Designing a minibinder against a Bdellovibrio cyanovirin-N domain protein

The binder covers a mixed surface on its target, a cyanovirin-N domain-containing protein from Bdellovibrio. Helices there present a phenylalanine, a proline and leucines, bordered by lysines and by a polar loop carrying histidine and acidic side chains. The starting design is a helical minibinder of 70 residues.

Target sequence: MLSSILFILISSSFAQSELRCVDGSFRSTTNGIVSTTKAHYCFNSDKNQLYSKECKDLKCTTAFNDRKFFKFSELHDENSNPAFNLCRKLDGKPELLEFKVGNEWFALDRCQFKDGSFVSTSELLKFYLQKKR

Starting binder sequence: MSKADKIVEAFEKDPEALLEELEAAQSGEVDLDDLTPEEQAILSLRWARKDEPGNPQSAINNAKALVEAQ

Folding the sequences together gives this model.
Amino acid sequence: MLSSILFILISSSFAQSELRCVDGSFRSTTNGIVSTTKAHYCFNSDKNQLYSKECKDLKCTTAFNDRKFFKFSELHDENSNPAFNLCRKLDGKPELLEFKVGNEWFALDRCQFKDGSFVSTSELLKFYLQKKR
Amino acid sequence: MSKADKIVEAFEKDPEALLEELEAAQSGEVDLDDLTPEEQAILSLRWARKDEPGNPQSAINNAKALVEAQ
Repeated sequence: MLSSILFILISSSFAQSELRCVDGSFRSTTNGIVSTTKAHYCFNSDKNQLYSKECKDLKCTTAFNDRKFFKFSELHDENSNPAFNLCRKLDGKPELLEFKVGNEWFALDRCQFKDGSFVSTSELLKFYLQKKR
Repeated sequence: MSKADKIVEAFEKDPEALLEELEAAQSGEVDLDDLTPEEQAILSLRWARKDEPGNPQSAINNAKALVEAQ
């Protein structure tokens, strides 16, 4: 008698931390001038992850479509932000800015792409950094 | 307390002392990709200046990402 072996594929769903999305404001300083711009964005409870609507859950192909991964040595420079270097390698525009939640402002680095989508640069580091050999 | 949190605490307390501990790793005597994720995270803080708005937070976020990604 042949026994049928049922293989149950258990997908470990790694839910991102719960994101909140708001209509809020960005604040940045350019050439000594503070500017504030209305925007829609999503963020985690720790306020160290930021996404445009289309990029939440890593769904935007502009940010998360490159099949090339990077070694740390390819991103590191003594005098520059490695996450900015990664953003530029992906043809994004990196910017240090603040986003508003309630009455508070939270600082992080944003990588913005030509289609207007954006993610925080540290999320790009997590996605594109090659596993340590 | 996570290893990333310990690195952040050390950087906030005395960033120059933390970076001096890794001076040999930056001399080119050690392959940067052979460093531990924690050592790479510490090295990644070198560009940050604590007196600029947001730079310390950016460095903290990068250090955490380097430890978590690897």

Every structure and effect described here comes from computing and comparing models of the complex, not from measurement. Each candidate is built on the current lead, the best design so far, and judged against it. Its mutations carry forward only if it takes the lead. Residues belong to the binder unless marked as the target's.

1. What happens when Glu12 to Lys and Asn55 to Ala are made in the starting design? The pair is computed to be unfavorable. Position 12, in the first helix, has no lasting contact in either form, and position 55, in the fourth, only grazes target Leu96. Elsewhere, Asn62 gains a hydrogen bond to target Asp109 while Trp47 leaves target Pro82. The contacts offer no clear explanation.

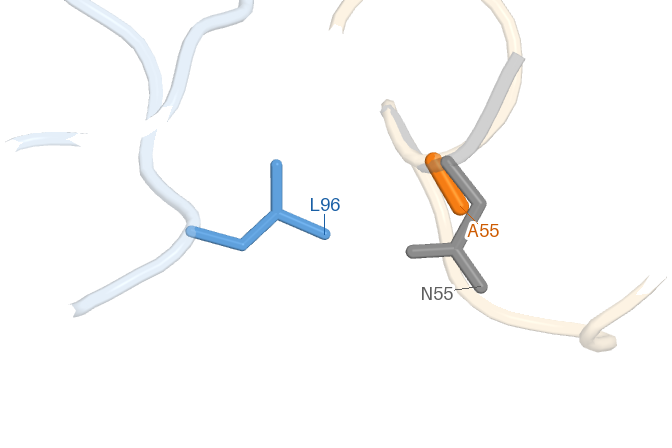
Asn55 to Ala near target Leu96, with the old side chain in gray, the new one in orange and the target in blue. Throughout, dashed lines are the polar contacts of just the one model drawn; the text goes by what most predictions agree on, which may be fewer bonds.

2. How does the binder fare with Gln26 to Asn, Ser58 to Phe and Gln70 to Phe? This candidate is predicted to destabilize the complex greatly, and it cannot be placed reliably on the target. In the lead, Gln26 has no steady contact, Gln70 brushes the target's C-terminal end, and Ser58 hydrogen-bonds to target Asp109. A phenyl ring at 58 cannot make that bond and may crowd the site, though its effect is not isolated.

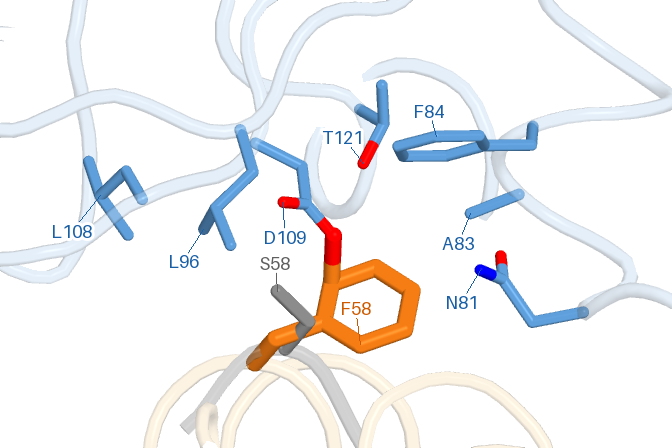
Ser58 to Phe, with target residues including Phe84, Leu108 and Asp109.

3. What follows from Gln26 to Leu together with Leu32 to Glu? These mutations are expected to help, and the candidate becomes the current lead. Position 26, in the second helix, has no steady contact before or after. Leu32, in a loop, lies against target Phe72, Ser73 and His76, whereas Glu32 keeps the phenylalanine contact and hydrogen-bonds to the histidine, as the backbone of Leu43 now does too. That histidine may welcome a polar partner, but either mutation could contribute.

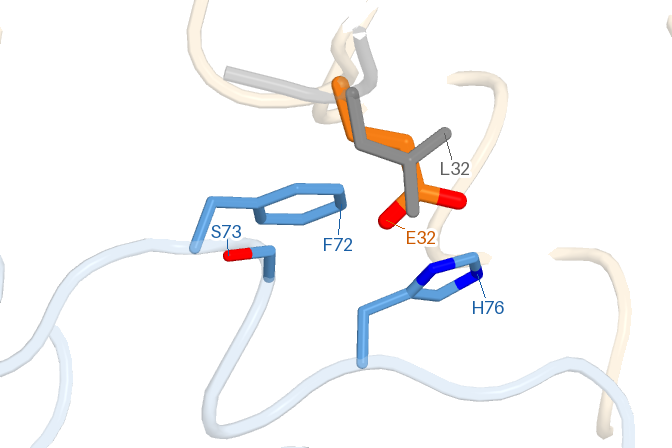
Leu32 to Glu beside target Phe72, Ser73 and His76.

4. What is the effect of Glu32 to Leu combined with Leu66 to Arg? The combination is expected to hurt. The hydrogen bonds from positions 32 and 43 to target His76 disappear. In the fourth helix, Leu66 touches target Phe72 and Leu129, but Arg66 keeps only the leucine. The cost could come from the missing bonds, from a charge placed on a nonpolar patch, or from both.

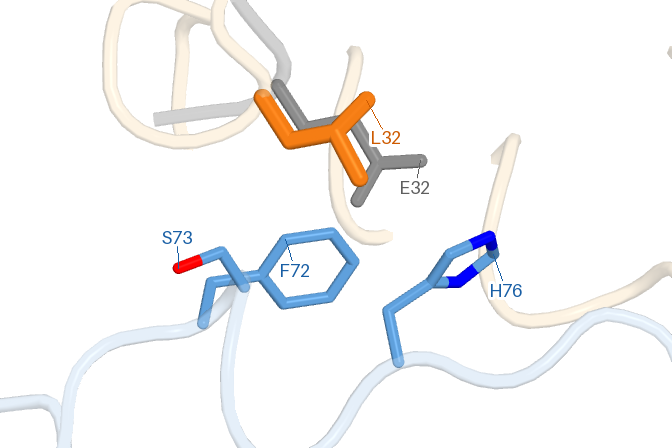
Glu32 to Leu beside target Phe72, Ser73 and His76.

5. How do Leu35 to Val, Asn62 to Asp and Ala65 to Gln compare with the current lead? They are computed to be strongly unfavorable. Loop position 35 loses its backbone hydrogen bond to target Lys132. Asp62 stays against target Leu125 but no longer bonds to target Asn81, perhaps because a carboxylate lacks the amide's donor group. Gln65 loses alanine's contact with target Leu125, suggesting that a longer side chain fits poorly here.

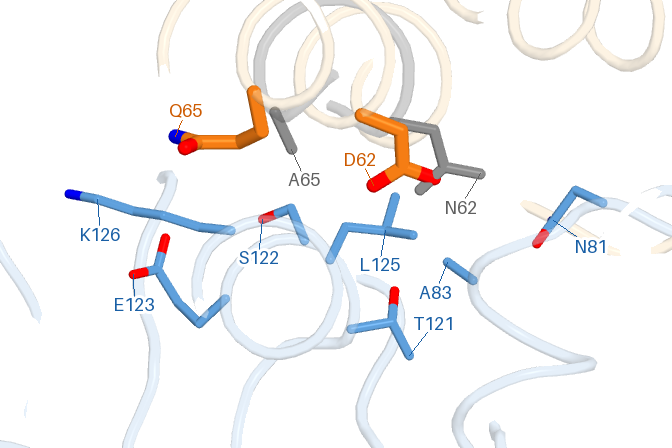
Asn62 to Asp and Ala65 to Gln, with target Asn81, Ser122, Leu125 and Lys126.

6. What comes of pairing Gln40 to Leu with Ala65 to Ile? A large destabilization is predicted, leaving no dependable model of the complex. In the lead, Gln40 of the third helix rests on target Phe72, and Ala65 sits against target Ser122, Leu125 and Lys126. A branched isoleucine may hold the facing helices apart, although the change at 40 could also be responsible.

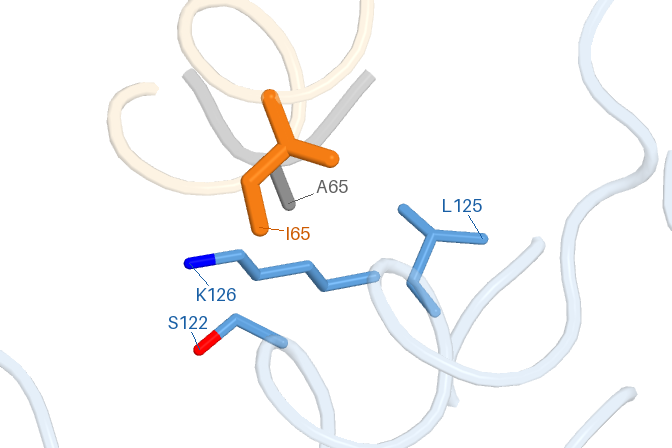
Ala65 to Ile facing target Ser122, Leu125 and Lys126.

7. What do Gln40 to Ile and Gln57 to Met do? They are expected to hurt considerably. Ile40 still meets target Phe72, and Met57, like glutamine, only skims target Ala107. The losses lie elsewhere: Glu32 leaves target Phe72, and Leu43 loses both its packing and its backbone bond with target His76. Isoleucine at 40 may unsettle these neighbors.

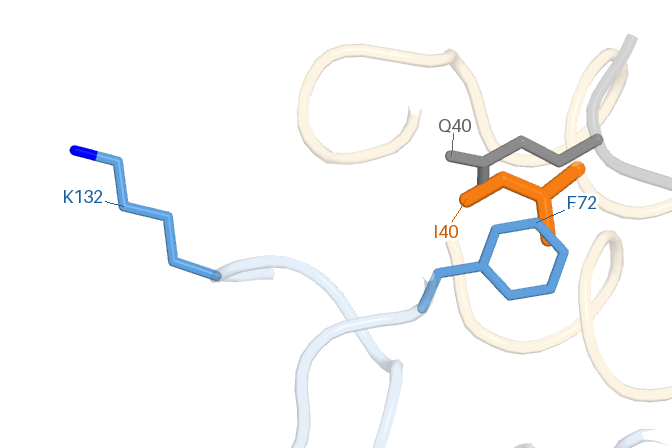
Gln40 to Ile, with target Phe72 and Lys132.

8. How does the complex respond to Asp34 to Pro, Gln57 to His and Asn61 to Thr? The set is computed to be unfavorable. All three original residues touch the target only lightly. Pro34 has no steady contact, but His57 bonds to the backbone of target Ala107, and Thr61 settles against target Asn48 and Leu108. The binder also shifts and loses its hydrogen bonds to target His76, which may outweigh the new contacts.

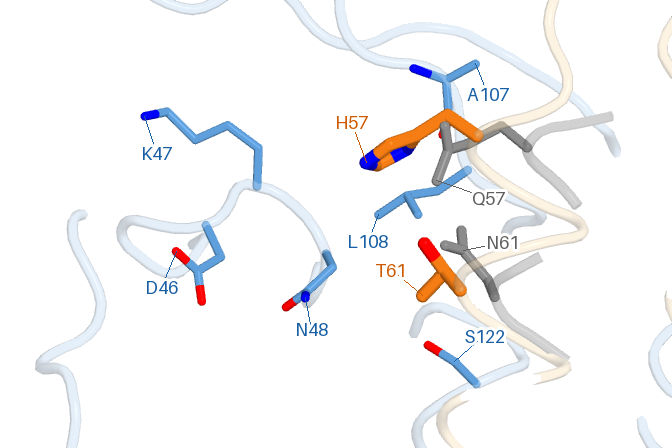
Asn61 to Thr and Gln57 to His near target Asn48, Ala107 and Leu108.

9. What results from Lys50 to Asn with Asn62 to Ile? This pair is predicted to destabilize the complex. Loop position 50 trades a salt bridge with target Glu78 for a hydrogen bond to that residue's backbone. Ile62 lies against target Pro82, Ala83 and Leu125 but cannot keep the bond to target Asn81. The added nonpolar contact apparently does not make up for what is lost.

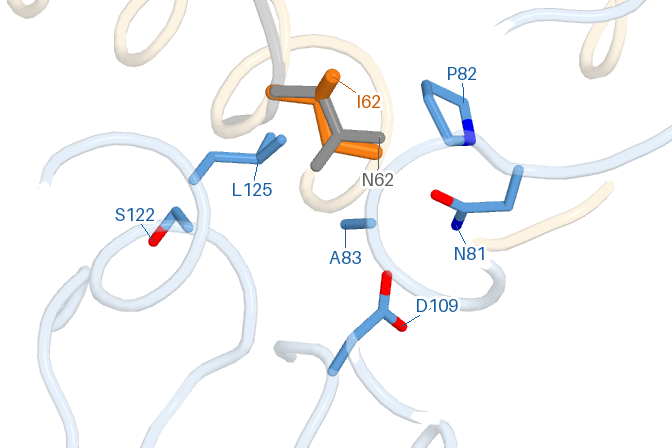
Asn62 to Ile among target Asn81, Pro82, Ala83 and Leu125.

10. How does a candidate with Ser44 to Phe and Lys50 to Ala perform? The change is expected to hurt. In the third helix, Ser44 touches target Phe72, whereas Phe44 reaches target Pro82 and Ala83 instead. Ala50 gives up the salt bridge to target Glu78, and Arg46 loses its own bridge to that residue. Losing both may offset anything the ring adds.

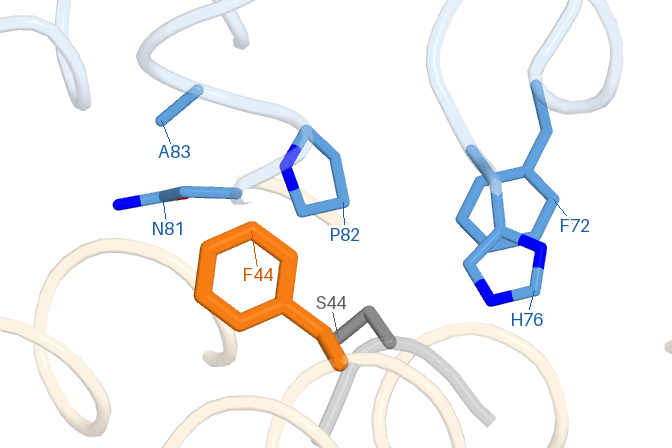
Ser44 to Phe, with target Phe72, Pro82 and Ala83.

11. What happens with Gln40 to Ile, Lys50 to Asn and Asn62 to Ala together? The result is computed to be highly unfavorable, and no trustworthy bound arrangement emerges. The replaced side chains meet target Phe72, Glu78 and Asn81, respectively, so separate parts of the interface change at once. With no new contacts to inspect, the cost cannot be divided among them.

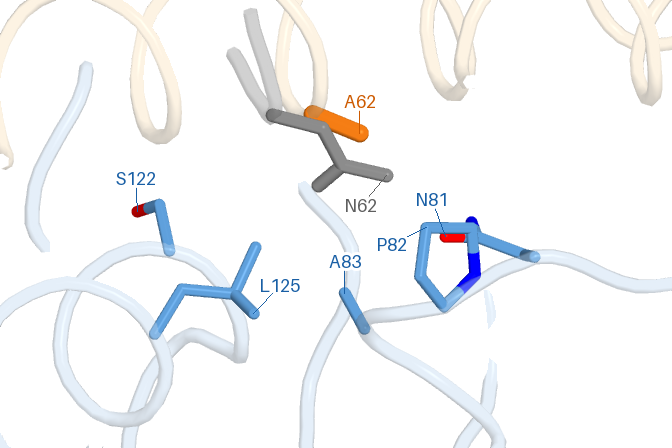
Asn62 to Ala, with target Asn81, Ser122 and Leu125.

12. What does Ser44 to Phe do alongside Arg49 to Gln? Together they are predicted to destabilize the complex. Position 49 has no lasting contact either way, and Phe44 again exchanges target Phe72 for target Pro82 and Ala83. Leu43 loses its backbone bond to target His76, and Arg46 its salt bridge to target Glu78. With these neighbors, the ring seems to rearrange the third helix's contacts.

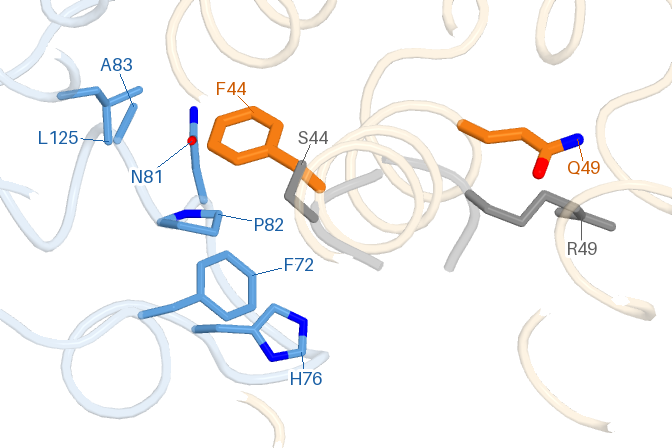
Ser44 to Phe and Arg49 to Gln, with target Phe72, His76, Pro82 and Ala83.

13. How do Ser44 to Met and Ala65 to Ser affect the design? They are computed to be unfavorable. Met44 keeps target Phe72 and adds target Pro82. Ser65 bonds to the backbone of target Ser122 but loses target Leu125, so a hydroxyl may suit this spot less well than plain alanine. The Leu43 bond to target His76 and the Arg46 bridge to target Glu78 also go, leaving the cause uncertain.

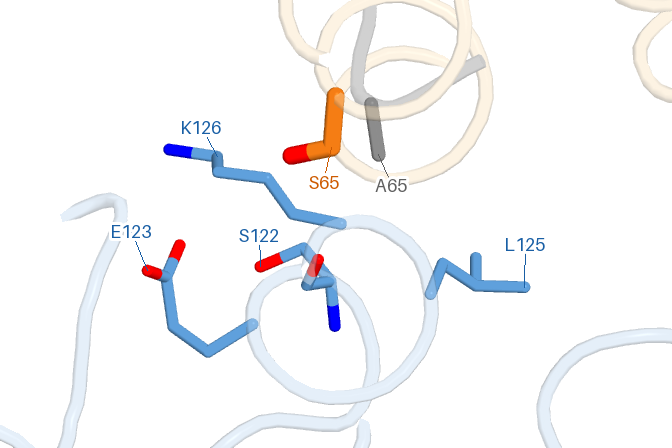
Ala65 to Ser facing target Ser122, Leu125 and Lys126.

14. What is the outcome of Ser58 to Ala plus Ala65 to Val? These mutations are expected to hurt a great deal. Ala58 rests on target Leu108 and Asp109 but has no hydroxyl to bond with the aspartate. Val65 touches the same residues as alanine, while Trp47 leaves target Pro82. Valine's extra bulk may matter, but the contacts do not account well for so large an effect.

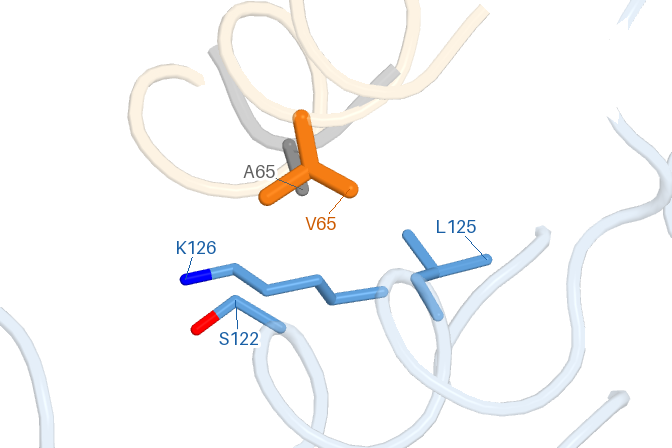
Ala65 to Val facing target Ser122, Leu125 and Lys126.

15. What follows from Glu32 to Lys and Asp51 to His? The complex is predicted to be destabilized. Lys32 lies against target Phe72 and His76 without glutamate's hydrogen bond, and Leu43 also loses its bond to the histidine. Loop position 51, previously out of steady contact, now grazes target Glu78, which Arg46 releases. Removing two acids and adding a base may be a poor match for a site edged with lysines.

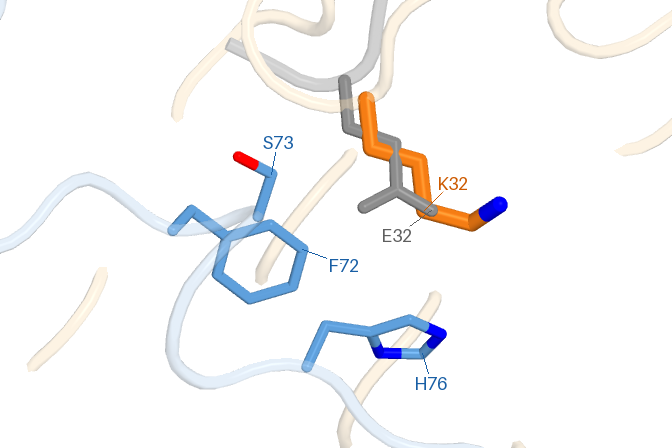
Glu32 to Lys beside target Phe72, Ser73 and His76.

16. How does the binder fare with Asp34 to Met and Leu66 to Asn? This candidate is computed to be very unfavorable. Position 34 loses only a glancing contact with target Lys132. Asn66, however, scarcely reaches target Phe72 and Leu129, both of which leucine covers. A polar amide probably serves this hydrophobic patch poorly, though the mutations are not tested separately.

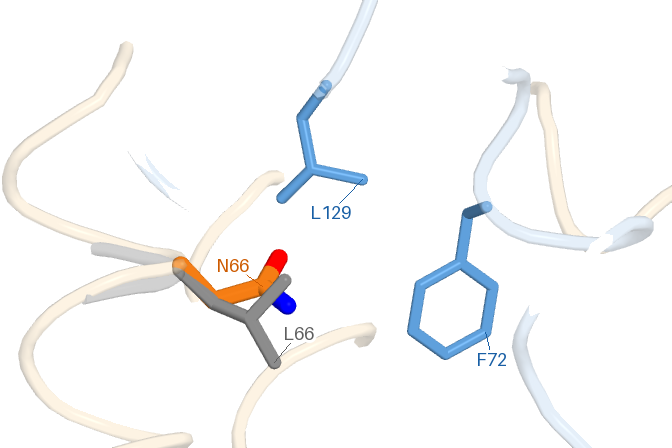
Leu66 to Asn, with target Phe72 and Leu129.

17. What is the effect of Leu43 to Asp, Ser44 to Phe and Asn55 to Ala? They are predicted to stabilize the complex greatly, and all three pass into the current lead. Asp43 keeps leucine's contacts with target Phe72 and His76, and now bonds to the histidine through its side chain. Phe44 spans target Phe72, Pro82, Ala83 and Leu125, while Ala55 loosens the contact with target Leu96. The gain comes despite Glu32 losing its bond to target His76 and Arg46 its salt bridge. Since Phe44 and Ala55 both appear in losing candidates, a plausible inference is that Asp43 lets the neighboring ring seat more fully.

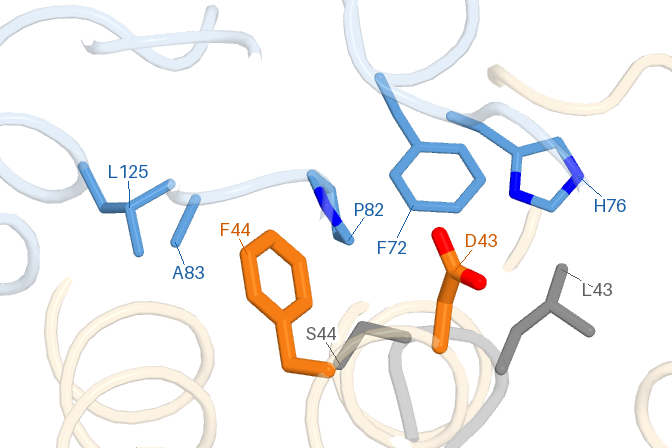
Leu43 to Asp and Ser44 to Phe, with target Phe72, His76, Pro82, Ala83 and Leu125.

18. How do Glu21 to Lys, Asp43 to Lys and Asn62 to Ile compare with the current lead? They are expected to hurt severely. Position 21 has no steady contact in either form. Lys43 still touches target His76 but loses the hydrogen bond to it, along with the contact with target Phe72. In the lead, Asn62 now bonds to target Asp109, Thr121 and the backbone of target Ser122, a network isoleucine cannot supply. Phe44 also leaves target Ala83 and Leu125, so polar and nonpolar losses probably both count.

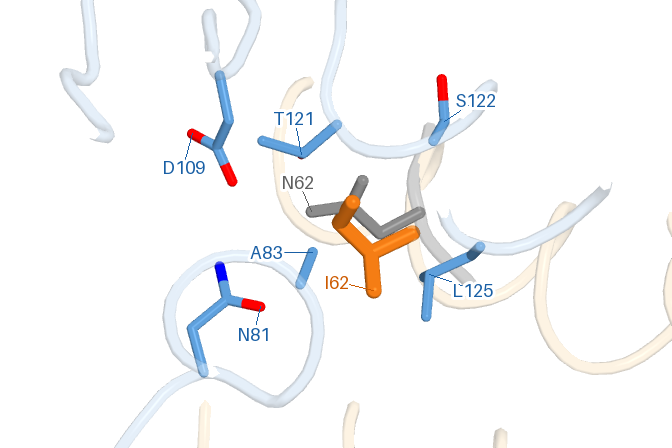
Asn62 to Ile among target Ala83, Asp109, Thr121, Ser122 and Leu125.

19. What comes of Ala25 to Arg with Leu66 to Tyr? The pair is computed to be favorable and joins the current lead. Position 25, in the second helix, has no steady contact before or after. Leu66 by now touches only target Leu129, whereas Tyr66 reaches target Phe72 as well. Glu52 gains contact with target Leu96, and the backbones of Asp33 and Leu35 release target Lys132. The larger ring plausibly covers the hydrophobic patch better, though Arg25 may contribute.

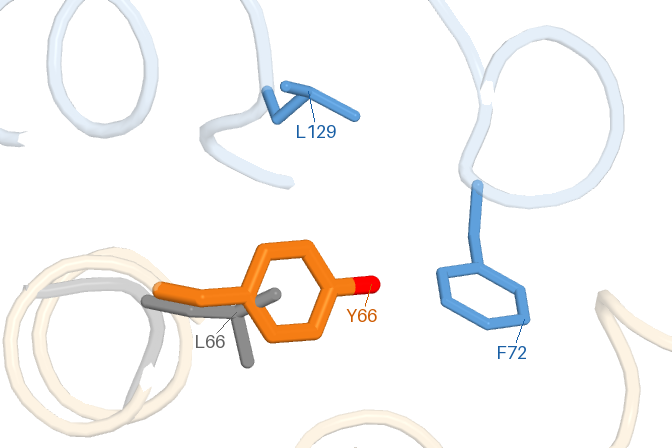
Leu66 to Tyr, with target Phe72 and Leu129.

Candidate 19 is the best design overall, and its complex is confidently modelled and computed to be far more favorable than the starting one. It carries Ala25 to Arg, Gln26 to Leu, Leu32 to Glu, Leu43 to Asp, Ser44 to Phe, Asn55 to Ala and Leu66 to Tyr.

Final binder sequence: MSKADKIVEAFEKDPEALLEELEARLSGEVDEDDLTPEEQAIDFLRWARKDEPGAPQSAINNAKAYVEAQ

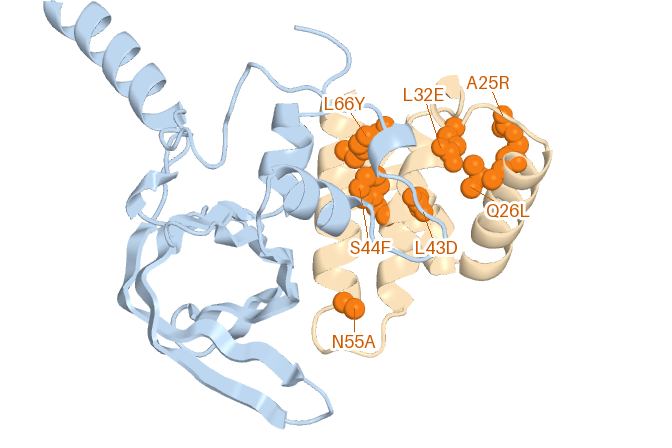
The whole final complex, with the target in pale blue, the binder in pale orange and the side chains that differ from the start as orange spheres.

The predictions favor a binder that surrounds target Phe72 and covers the nonpolar surface beside it. Glu32, Gln40, Asp43, Phe44 and Tyr66 all meet that ring, with Phe44 extending to target Pro82, Ala83 and Leu125, and Tyr66 to target Leu129. Near target His76 they favor acidic residues at 32 and 43, and phenylalanine at 44 is favored only in designs that also have aspartate at 43. Asp33, never varied, holds the edge of the site through a salt bridge to target Lys71 and hydrogen bonds to target Ser73.

Along the fourth helix, the predictions favor keeping a small serine at 58, an asparagine at 62 that can both donate and accept hydrogen bonds, and a compact alanine at 65. They disfavor candidates with lysine at 32 or 43, leucine or isoleucine at 40, a replacement for Lys50 or Asn62, a larger residue at 65, or arginine or asparagine at 66. Because every candidate combines mutations, these preferences are best treated as a set of side chains predicted to work together.